# A minibinder against a Pseudomonas DUF6482 protein

The surface covered by this binder was a patch of β-strands, flanked by a helix and loops, on a DUF6482 family protein from an unclassified Pseudomonas. It offered both hydrophobic and polar side chains to the helical, 92-residue binder. All structures and binding effects here came from computation, and none was measured.

Target sequence: MNKQELFHLAEQGSVDELNLLSLESGIYLLEIRTASHTSMLRNDQDKVMHLRSVEQARLLLEGLPPTPFFLVHASPYNEMCGLDDALQQPLRIPVSLEAWR

Starting binder: NNYERQFFLIILSELAKIAKRAGGDEELAKEEVEFFMKALLEDKENREMFKKLVKNPELAKELIKEVAKKLEYSPEKIEEVYKVAVKFFEKQ

The two are predicted to dock like this:
Amino acid sequence: MNKQELFHLAEQGSVDELNLLSLESGIYLLEIRTASHTSMLRNDQDKVMHLRSVEQARLLLEGLPPTPFFLVHASPYNEMCGLDDALQQPLRIPVSLEAWR
Amino acid sequence: NNYERQFFLIILSELAKIAKRAGGDEELAKEEVEFFMKALLEDKENREMFKKLVKNPELAKELIKEVAKKLEYSPEKIEEVYKVAVKFFEKQ
């Protein structure tokens, strides 16, 4: 889904949690979990959006309704939709989206 | 324990990424460290966990070396940004 779809779902209370996946390459991906789906945030070219920092992710999500937000170090596998989540329970560190103006 | 060690490695890895991105710009590194620490420490459990790392400098030094090896980065530069994070924590 894109940013506009994410904000729309969040305003409806349909987003259960957001996971910021911190990759070893220094790139961050945003995973969006709803009741029925797990999706990645995509750019206008329908490619998975690559974020450069936690600060960039917080700025991107500025104005989002309160939503649980976690920092996660991904395993060697892509954890977006895999059985690897069930076999590996990655530590999810809660991080505030609303800390500062 | 393994949970605490993972928490410490994740935090130190994030600090190392900040240092690497800043490229020696101390003011940029400080700003990004403080933004990250502020977001992290709003959670009470995160605050208590980070405190354990601050109180164990030998463990912090060990884990900084591990992160430095994994990210192929200077342990000294990671230690510099960790000190910024500790200073911010102590002002809370």

Each step made several changes to the parent, the best design so far, and only a predicted improvement replaced it. Changed residues always belong to the binder, and the partners they contact belong to the target.

## Step 1

The changes were p.Ile11Leu in helix 1, p.Ala39Ile in helix 2 and p.Lys70Glu in helix 4. Ile11 had grazed target Ile93, Ala39 had shared a backbone hydrogen bond with Ser96, and Lys70 had formed a salt bridge with Glu24. Adding these changes was predicted to weaken binding.

Leu11 found no stable partner, while Ile39 kept the bond and met Val95 and Ala99. Glu70 placed negative charge beside Glu24, a plausible cost, though crowding by Ile39 may also have mattered.

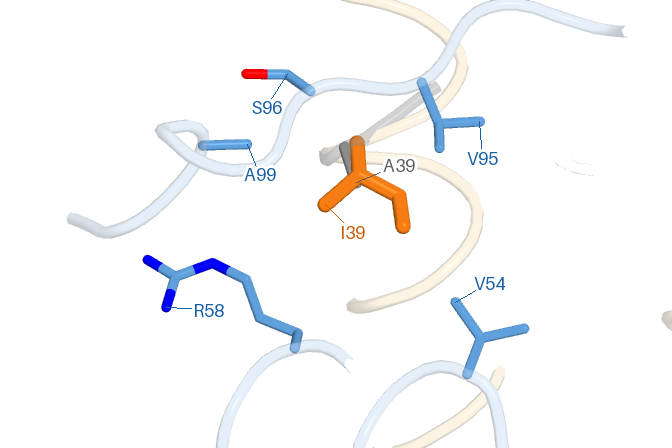
The p.Ala39Ile site near target Val95, Ser96 and Ala99, with the old side chain gray, the new one orange and target residues blue. Dashes in these pictures mark polar contacts in a single prediction; the discussion ignores those that don't recur across predictions.

## Step 2

This step paired p.Ile10Asp in helix 1 with p.Glu32Tyr in helix 2. Ile10 had nestled against target His73, Leu91 and Ile93, and Glu32 had sat near the like-charged Glu55. Predicted engagement fell far below the parent's.

The binder adopted a different pose, with Asp10 against Pro68, Phe70 and Pro94 and Tyr32 making no lasting contact. Burying a carboxylate in the original greasy site was probably too costly.

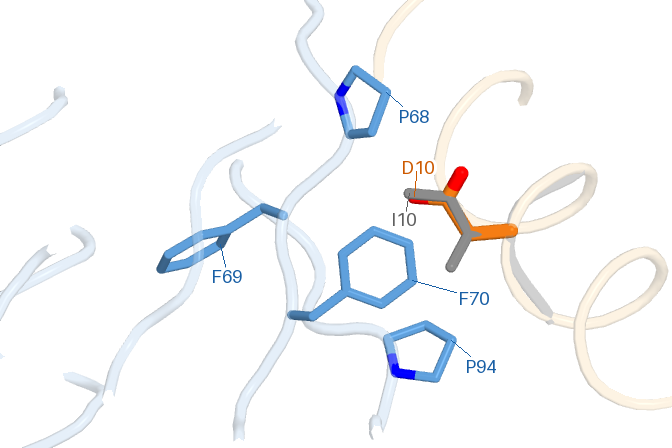
The p.Ile10Asp site near target Pro68, Phe70 and Pro94, with the old binder laid onto the new pose.

## Step 3

Here p.Phe7Trp in helix 1 joined p.Glu66Ile and p.Lys70Arg in helix 4. Phe7 had rested on target Ile93, Glu66 had lacked a steady partner, and Lys70 had paired with Glu24. The changes made modelled binding stronger, and this design became the parent.

Trp7 stayed on Ile93, Ile66 remained free, and Arg70 touched Glu24 without a salt bridge in this model. A larger ring may have covered the hydrophobic strand better, but no change could be credited alone. Later models of the binder also placed Ile66 and Arg70 against the target's loop around Tyr77.

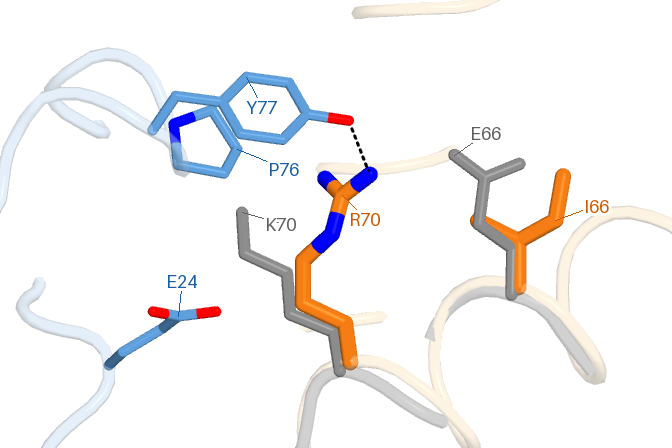
The p.Lys70Arg and p.Glu66Ile sites near target Glu24, Pro76 and Tyr77.

## Step 4

The changes were p.Phe35Arg in helix 2 and p.Asp43Tyr in the following loop. Phe35 had contacted target Val54, Glu55, Arg58 and Trp100, and Asp43 had touched Pro94. Adding the pair was expected to tighten binding, and both were carried into a new parent.

Arg35 lay against Glu55, and binder Glu32 no longer sat close to that acid. Tyr43 spread over Pro94, Val95 and Ser96. Relief of charge repulsion or better loop coverage could explain the gain.

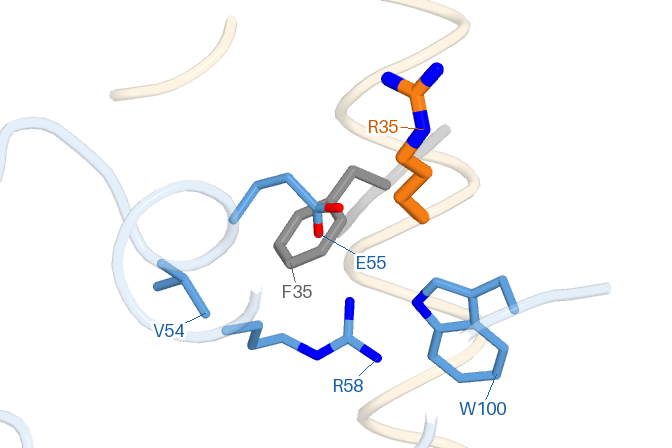
The p.Phe35Arg site near target Val54, Glu55, Arg58 and Trp100.

## Step 5

Helix 1 received p.Gln6Arg and p.Leu9Ile. Both old residues had leaned on target Tyr77, with Gln6 also hydrogen-bonding to its backbone. Predicted engagement was comparable to the parent's.

Arg6 turned toward Leu91 and the Gln89 backbone, while Ile9 lost contact. The Tyr77 interactions therefore looked replaceable.

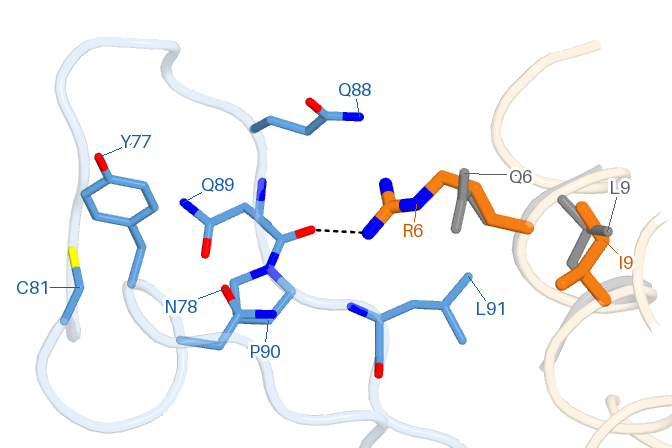
The p.Gln6Arg and p.Leu9Ile sites near target Tyr77, Gln89 and Leu91.

## Step 6

Helix 1 next received p.Glu14Pro and p.Arg21Lys. Glu14 had hydrogen-bonded to target Ser22, Tyr28 and His73, and Arg21 to the Arg52 backbone. The changes made computed binding far weaker.

The pose shifted, leaving Pro14 against Val54 and Leu71 and Lys21 just brushing Ser53 and Glu55. Proline cannot supply glutamate's hydrogen bonds and distorts helices, making it the likelier cause.

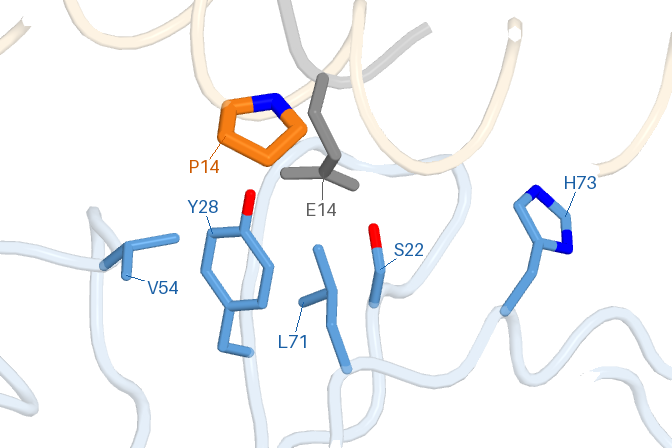
The p.Glu14Pro site near target Ser22, Tyr28 and His73.

## Step 7

In helix 2, p.Arg35Asn accompanied p.Lys38Gly. Arg35 had touched target Glu55, and Lys38 had lain along Trp100. Adding them was predicted to leave binding about the same.

Asn35 still met Glu55, and Gly38 touched nothing. Neither positive charge seemed necessary.

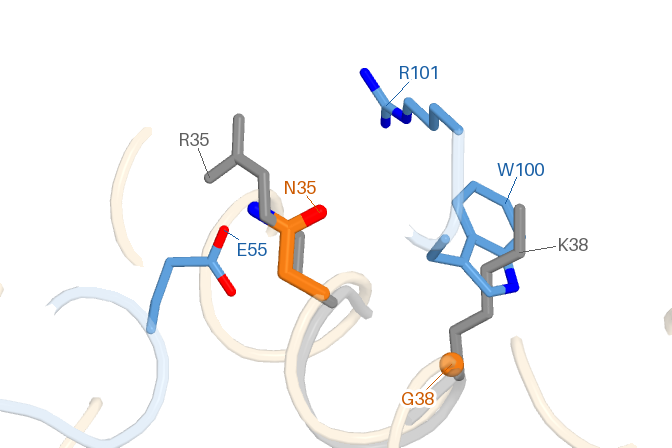
The p.Arg35Asn and p.Lys38Gly sites near target Glu55 and Trp100.

## Step 8

This step combined p.Gln6Met and p.Ala39Lys. Gln6 had bonded to the target's Tyr77 backbone, while Ala39 had sat against Arg58 and bonded to Ser96. Modelled engagement was reduced.

Met6 reached Cys81 and Leu91. Lys39 kept the Ser96 bond and gained one to the Glu98 backbone, but brought positive charge beside Arg58. Its bulk and charge may have outweighed the new bond.

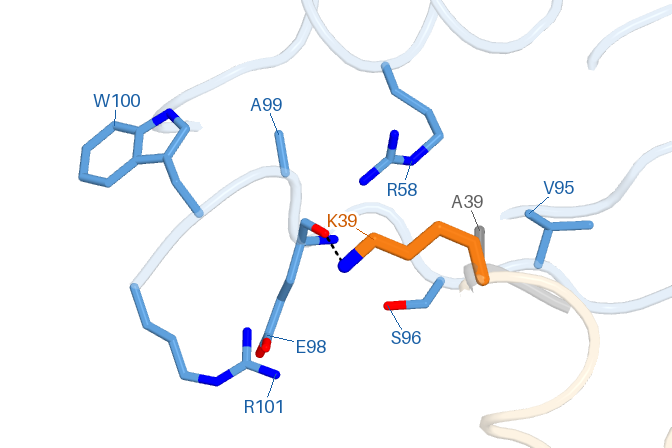
The p.Ala39Lys site near target Arg58, Ser96 and Glu98.

## Step 9

The changes p.Gln6Lys and p.Leu9Asp replaced helix 1 residues that had rested on target Tyr77. They made no clear difference to predicted binding.

Lys6 moved to Leu91 and Asp9 had no stable contact. Unlike position 10, position 9 accepted aspartate, probably because it could face solvent.

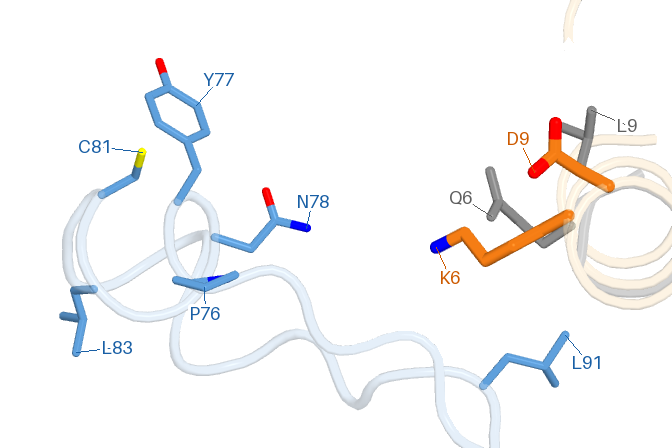
The p.Gln6Lys and p.Leu9Asp sites near target Tyr77 and Leu91.

## Step 10

Here p.Ile10Tyr came with p.Phe36Tyr in helix 2. Ile10 had contacted target His73, Leu91 and Ile93, and Phe36 had covered Val54 and Leu71. Adding the pair was expected to weaken binding greatly.

Both tyrosines kept those partners, but binder Glu14 lost its hydrogen bond to His73, and Glu32 again approached Glu55. Extra bulk or poorly satisfied hydroxyls may have disturbed a snug core.

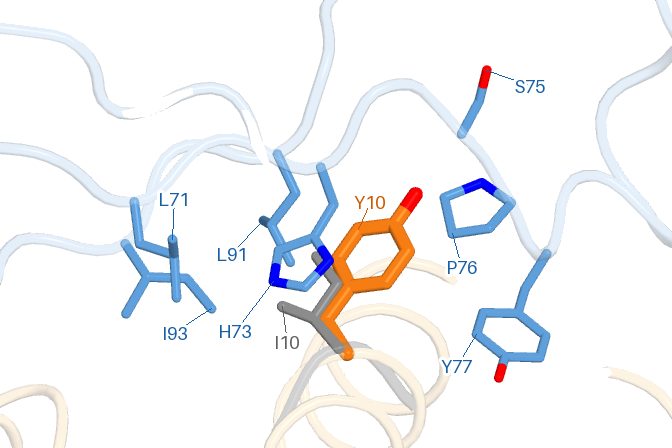
The p.Ile10Tyr site near target His73, Leu91 and Ile93.

## Step 11

This step paired p.Glu14Asp with p.Phe36Trp. Glu14 had bonded to target Ser22, Tyr28 and His73, and Phe36 had lain on Val54 and Leu71. Computed engagement dropped sharply.

Asp14 kept the bonds, Trp36 additionally reached Val95, and binder Glu32 neared Glu55. These contacts hardly explained so large a loss. A shorter acid or larger ring may have strained the fit.

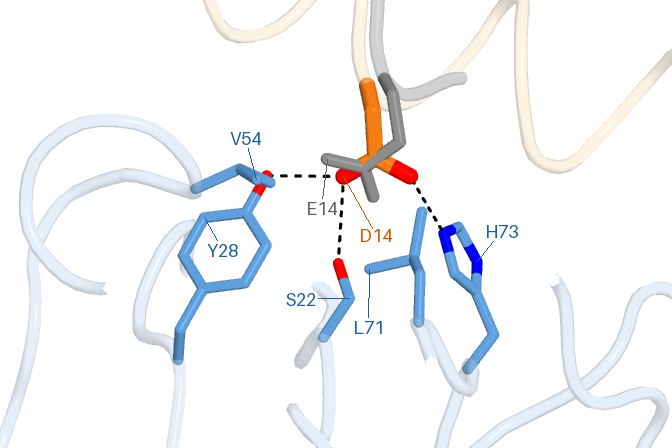
The p.Glu14Asp site near target Ser22, Tyr28 and His73.

## Step 12

The changes were p.Ala39Gly and p.Tyr43Phe. Ala39 had met target Arg58 and Ser96, and Tyr43 had covered Pro94, Val95 and Ser96. They left predicted binding essentially unchanged.

Gly39 lost Arg58 but kept the backbone bond, and Phe43 preserved the loop contacts. The methyl and hydroxyl groups both appeared dispensable.

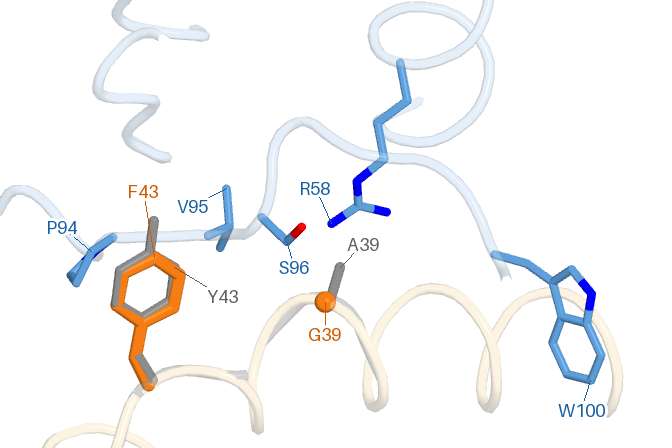
The p.Tyr43Phe and p.Ala39Gly sites near target Arg58, Pro94, Val95 and Ser96.

## Step 13

Leucines entered through p.Phe36Leu and p.Glu42Leu in helix 2 and p.Asn46Leu in helix 3. Phe36 had covered target Val54 and Leu71, Glu42 had touched Ser96, and Asn46 had bonded to the Pro94 backbone. Adding them was predicted to make binding much weaker.

Leu36 no longer reached the target, Leu42 met Ala99, and Leu46 touched Pro94 without a hydrogen bond. Both a gap in the core and the lost bond could have contributed.

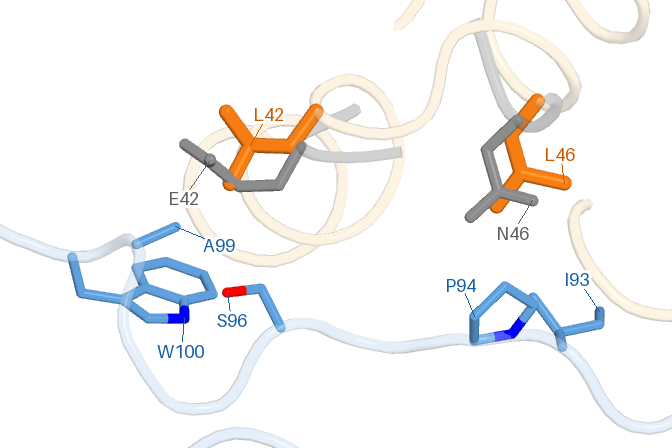
The p.Glu42Leu and p.Asn46Leu sites near target Pro94, Ser96 and Ala99.

## Step 14

Here p.Gln6Glu joined p.Tyr43Asn. Gln6 had engaged target Tyr77, and Tyr43 had spanned Pro94 to Ser96. Modelled engagement stayed close to the parent's.

Glu6 lay against Leu91, and Asn43 retained only Pro94. This suggested that an aromatic ring at 43 was not essential to the gain in step 4.

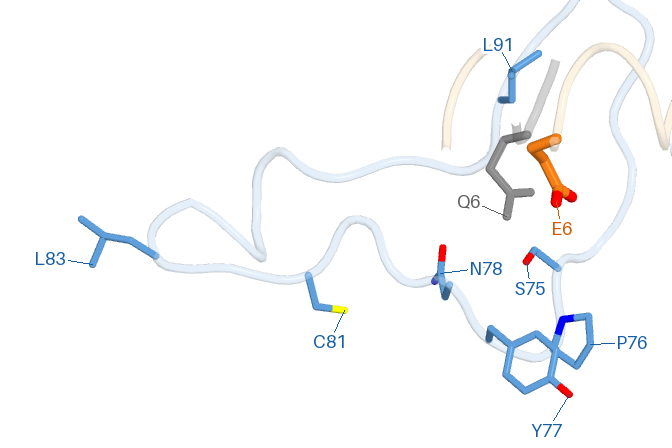
The p.Gln6Glu site near target Tyr77 and Leu91.

## Step 15

The changes were p.Gln6His and p.Arg21Glu in helix 1 and p.Leu40Glu in helix 2. Gln6 and Arg21 had bonded to the backbones of target Tyr77 and Arg52, respectively, while Leu40 had skimmed Ile93 and Pro94. The set made predicted binding far weaker.

His6 met Cys81, Leu83 and Leu91, and Glu21 traded its backbone bond for a salt bridge with Arg52. Glu40 put charge beside hydrophobic Ile93, Pro94 and Val95, possibly outweighing that bridge.

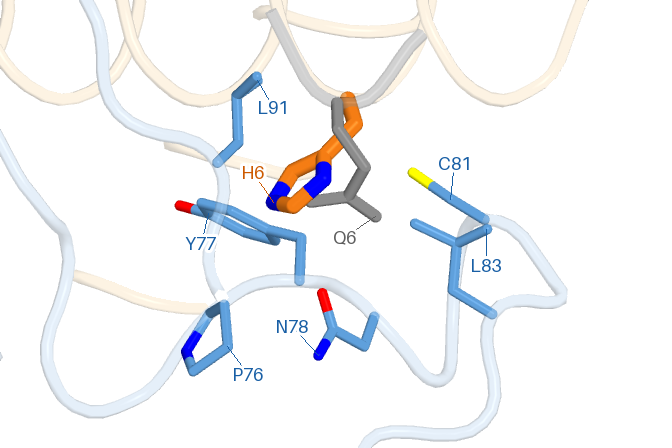
The p.Gln6His site near target Tyr77, Cys81, Leu83 and Leu91.

## Step 16

This step combined p.Gln6Trp, p.Glu14Asp and p.Arg35Met. Gln6 had contacted target Tyr77, Glu14 had bonded to Ser22, Tyr28 and His73, and Arg35 had touched Glu55. Adding them was expected to loosen binding greatly.

Trp6 spread over Asn78, Leu83, Pro90 and Leu91, while Asp14 and Met35 kept their partners. The contacts did not explain the loss, but aspartate's recurrence from step 11 suggested that glutamate's length mattered.

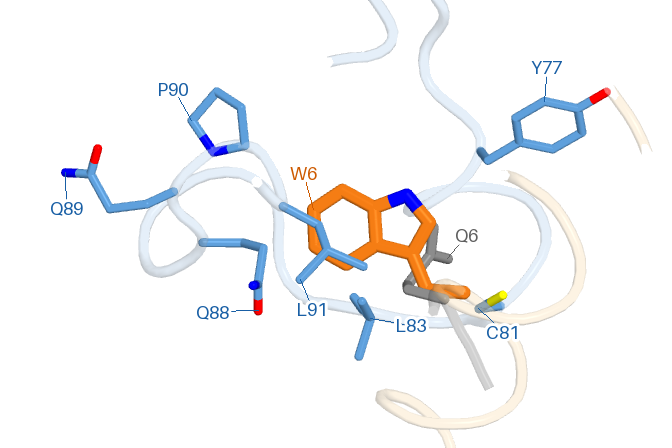
The p.Gln6Trp site near target Leu83, Pro90 and Leu91.

## Step 17

In helices 1 and 2, p.Arg5Lys and p.Lys38Arg swapped basic residues. Arg5 had grazed target Cys81, and Lys38 had rested on Trp100. Computed engagement was similar to the parent's.

Lys5 met Met80, while Arg38 only brushed Ala99 and Trp100. Both positions probably lay on a forgiving rim.

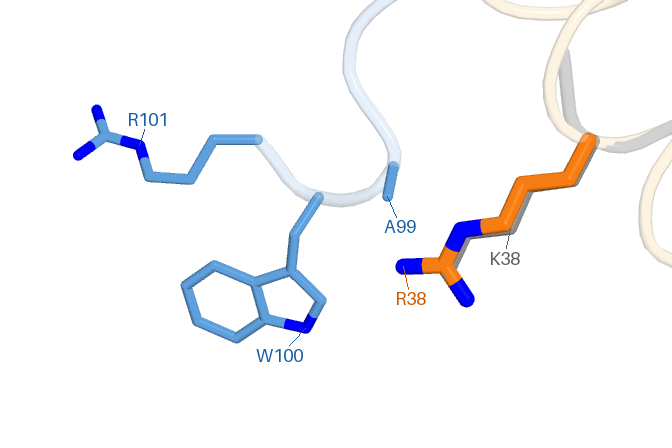
The p.Lys38Arg site near target Ala99 and Trp100.

## Step 18

The changes were p.Leu9Ala, p.Ala39Leu and, in helix 4, p.Val67Ile. Leu9 had leaned on target Tyr77, Val67 had grazed it, and Ala39 had met Arg58 and Ser96. They made predicted binding weaker.

Ala9 made only faint contact, Ile67 met Met80, and Leu39 kept the Ser96 bond but exchanged Arg58 for Trp100. Binder Ile66 and Arg70 also lost contacts. As in steps 1 and 8, bulk at 39 may have fitted poorly.

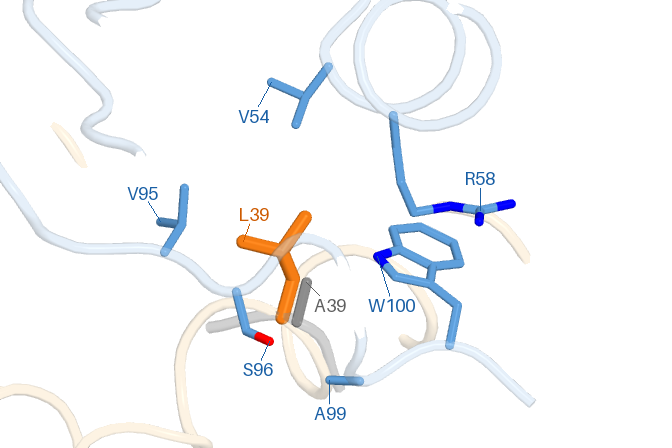
The p.Ala39Leu site near target Arg58, Ser96 and Trp100.

## The best design

The design from step 4 was the best overall, carrying p.Phe7Trp, p.Phe35Arg, p.Asp43Tyr, p.Glu66Ile and p.Lys70Arg. It was predicted to bind far better than the starting binder, with a confidently modelled interface.

Final binder: NNYERQWFLIILSELAKIAKRAGGDEELAKEEVERFMKALLEYKENREMFKKLVKNPELAKELIKIVAKRLEYSPEKIEEVYKVAVKFFEKQ

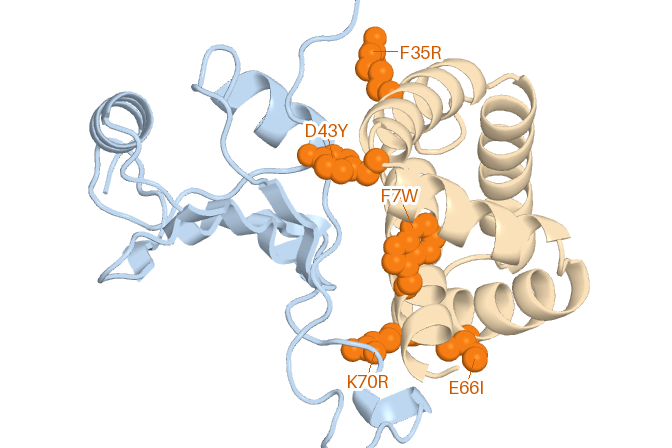
The final complex, with the target pale blue, the binder pale orange and side chains differing from the start as orange spheres.

## What this target wants from a binder

Because changes came in groups, these preferences remain inferences. The predictions favored a close-fitting core: binder Trp7 and Ile10 on target Leu91 and Ile93, Phe36 on Val54 and Leu71, and a full-length glutamate at 14 bonding to Ser22, Tyr28 and His73.

Around that core, they favored alanine or glycine at binder position 39, a hydrophobic residue at 40, and hydrogen-bond donors like Arg21 and Asn46 facing the target's backbone. Arginine at 70 suited target Glu24, and arginine or asparagine at 35 suited Glu55. Binder positions 5, 6, 9, 38 and 43 accepted several substitutions.

The predictions disfavored acids at binder positions 10, 40 and 70, bulk at 39, proline or aspartate at 14, and tyrosine at 10. Every tested replacement of Phe36 also accompanied a large predicted loss, even when the contacts were preserved.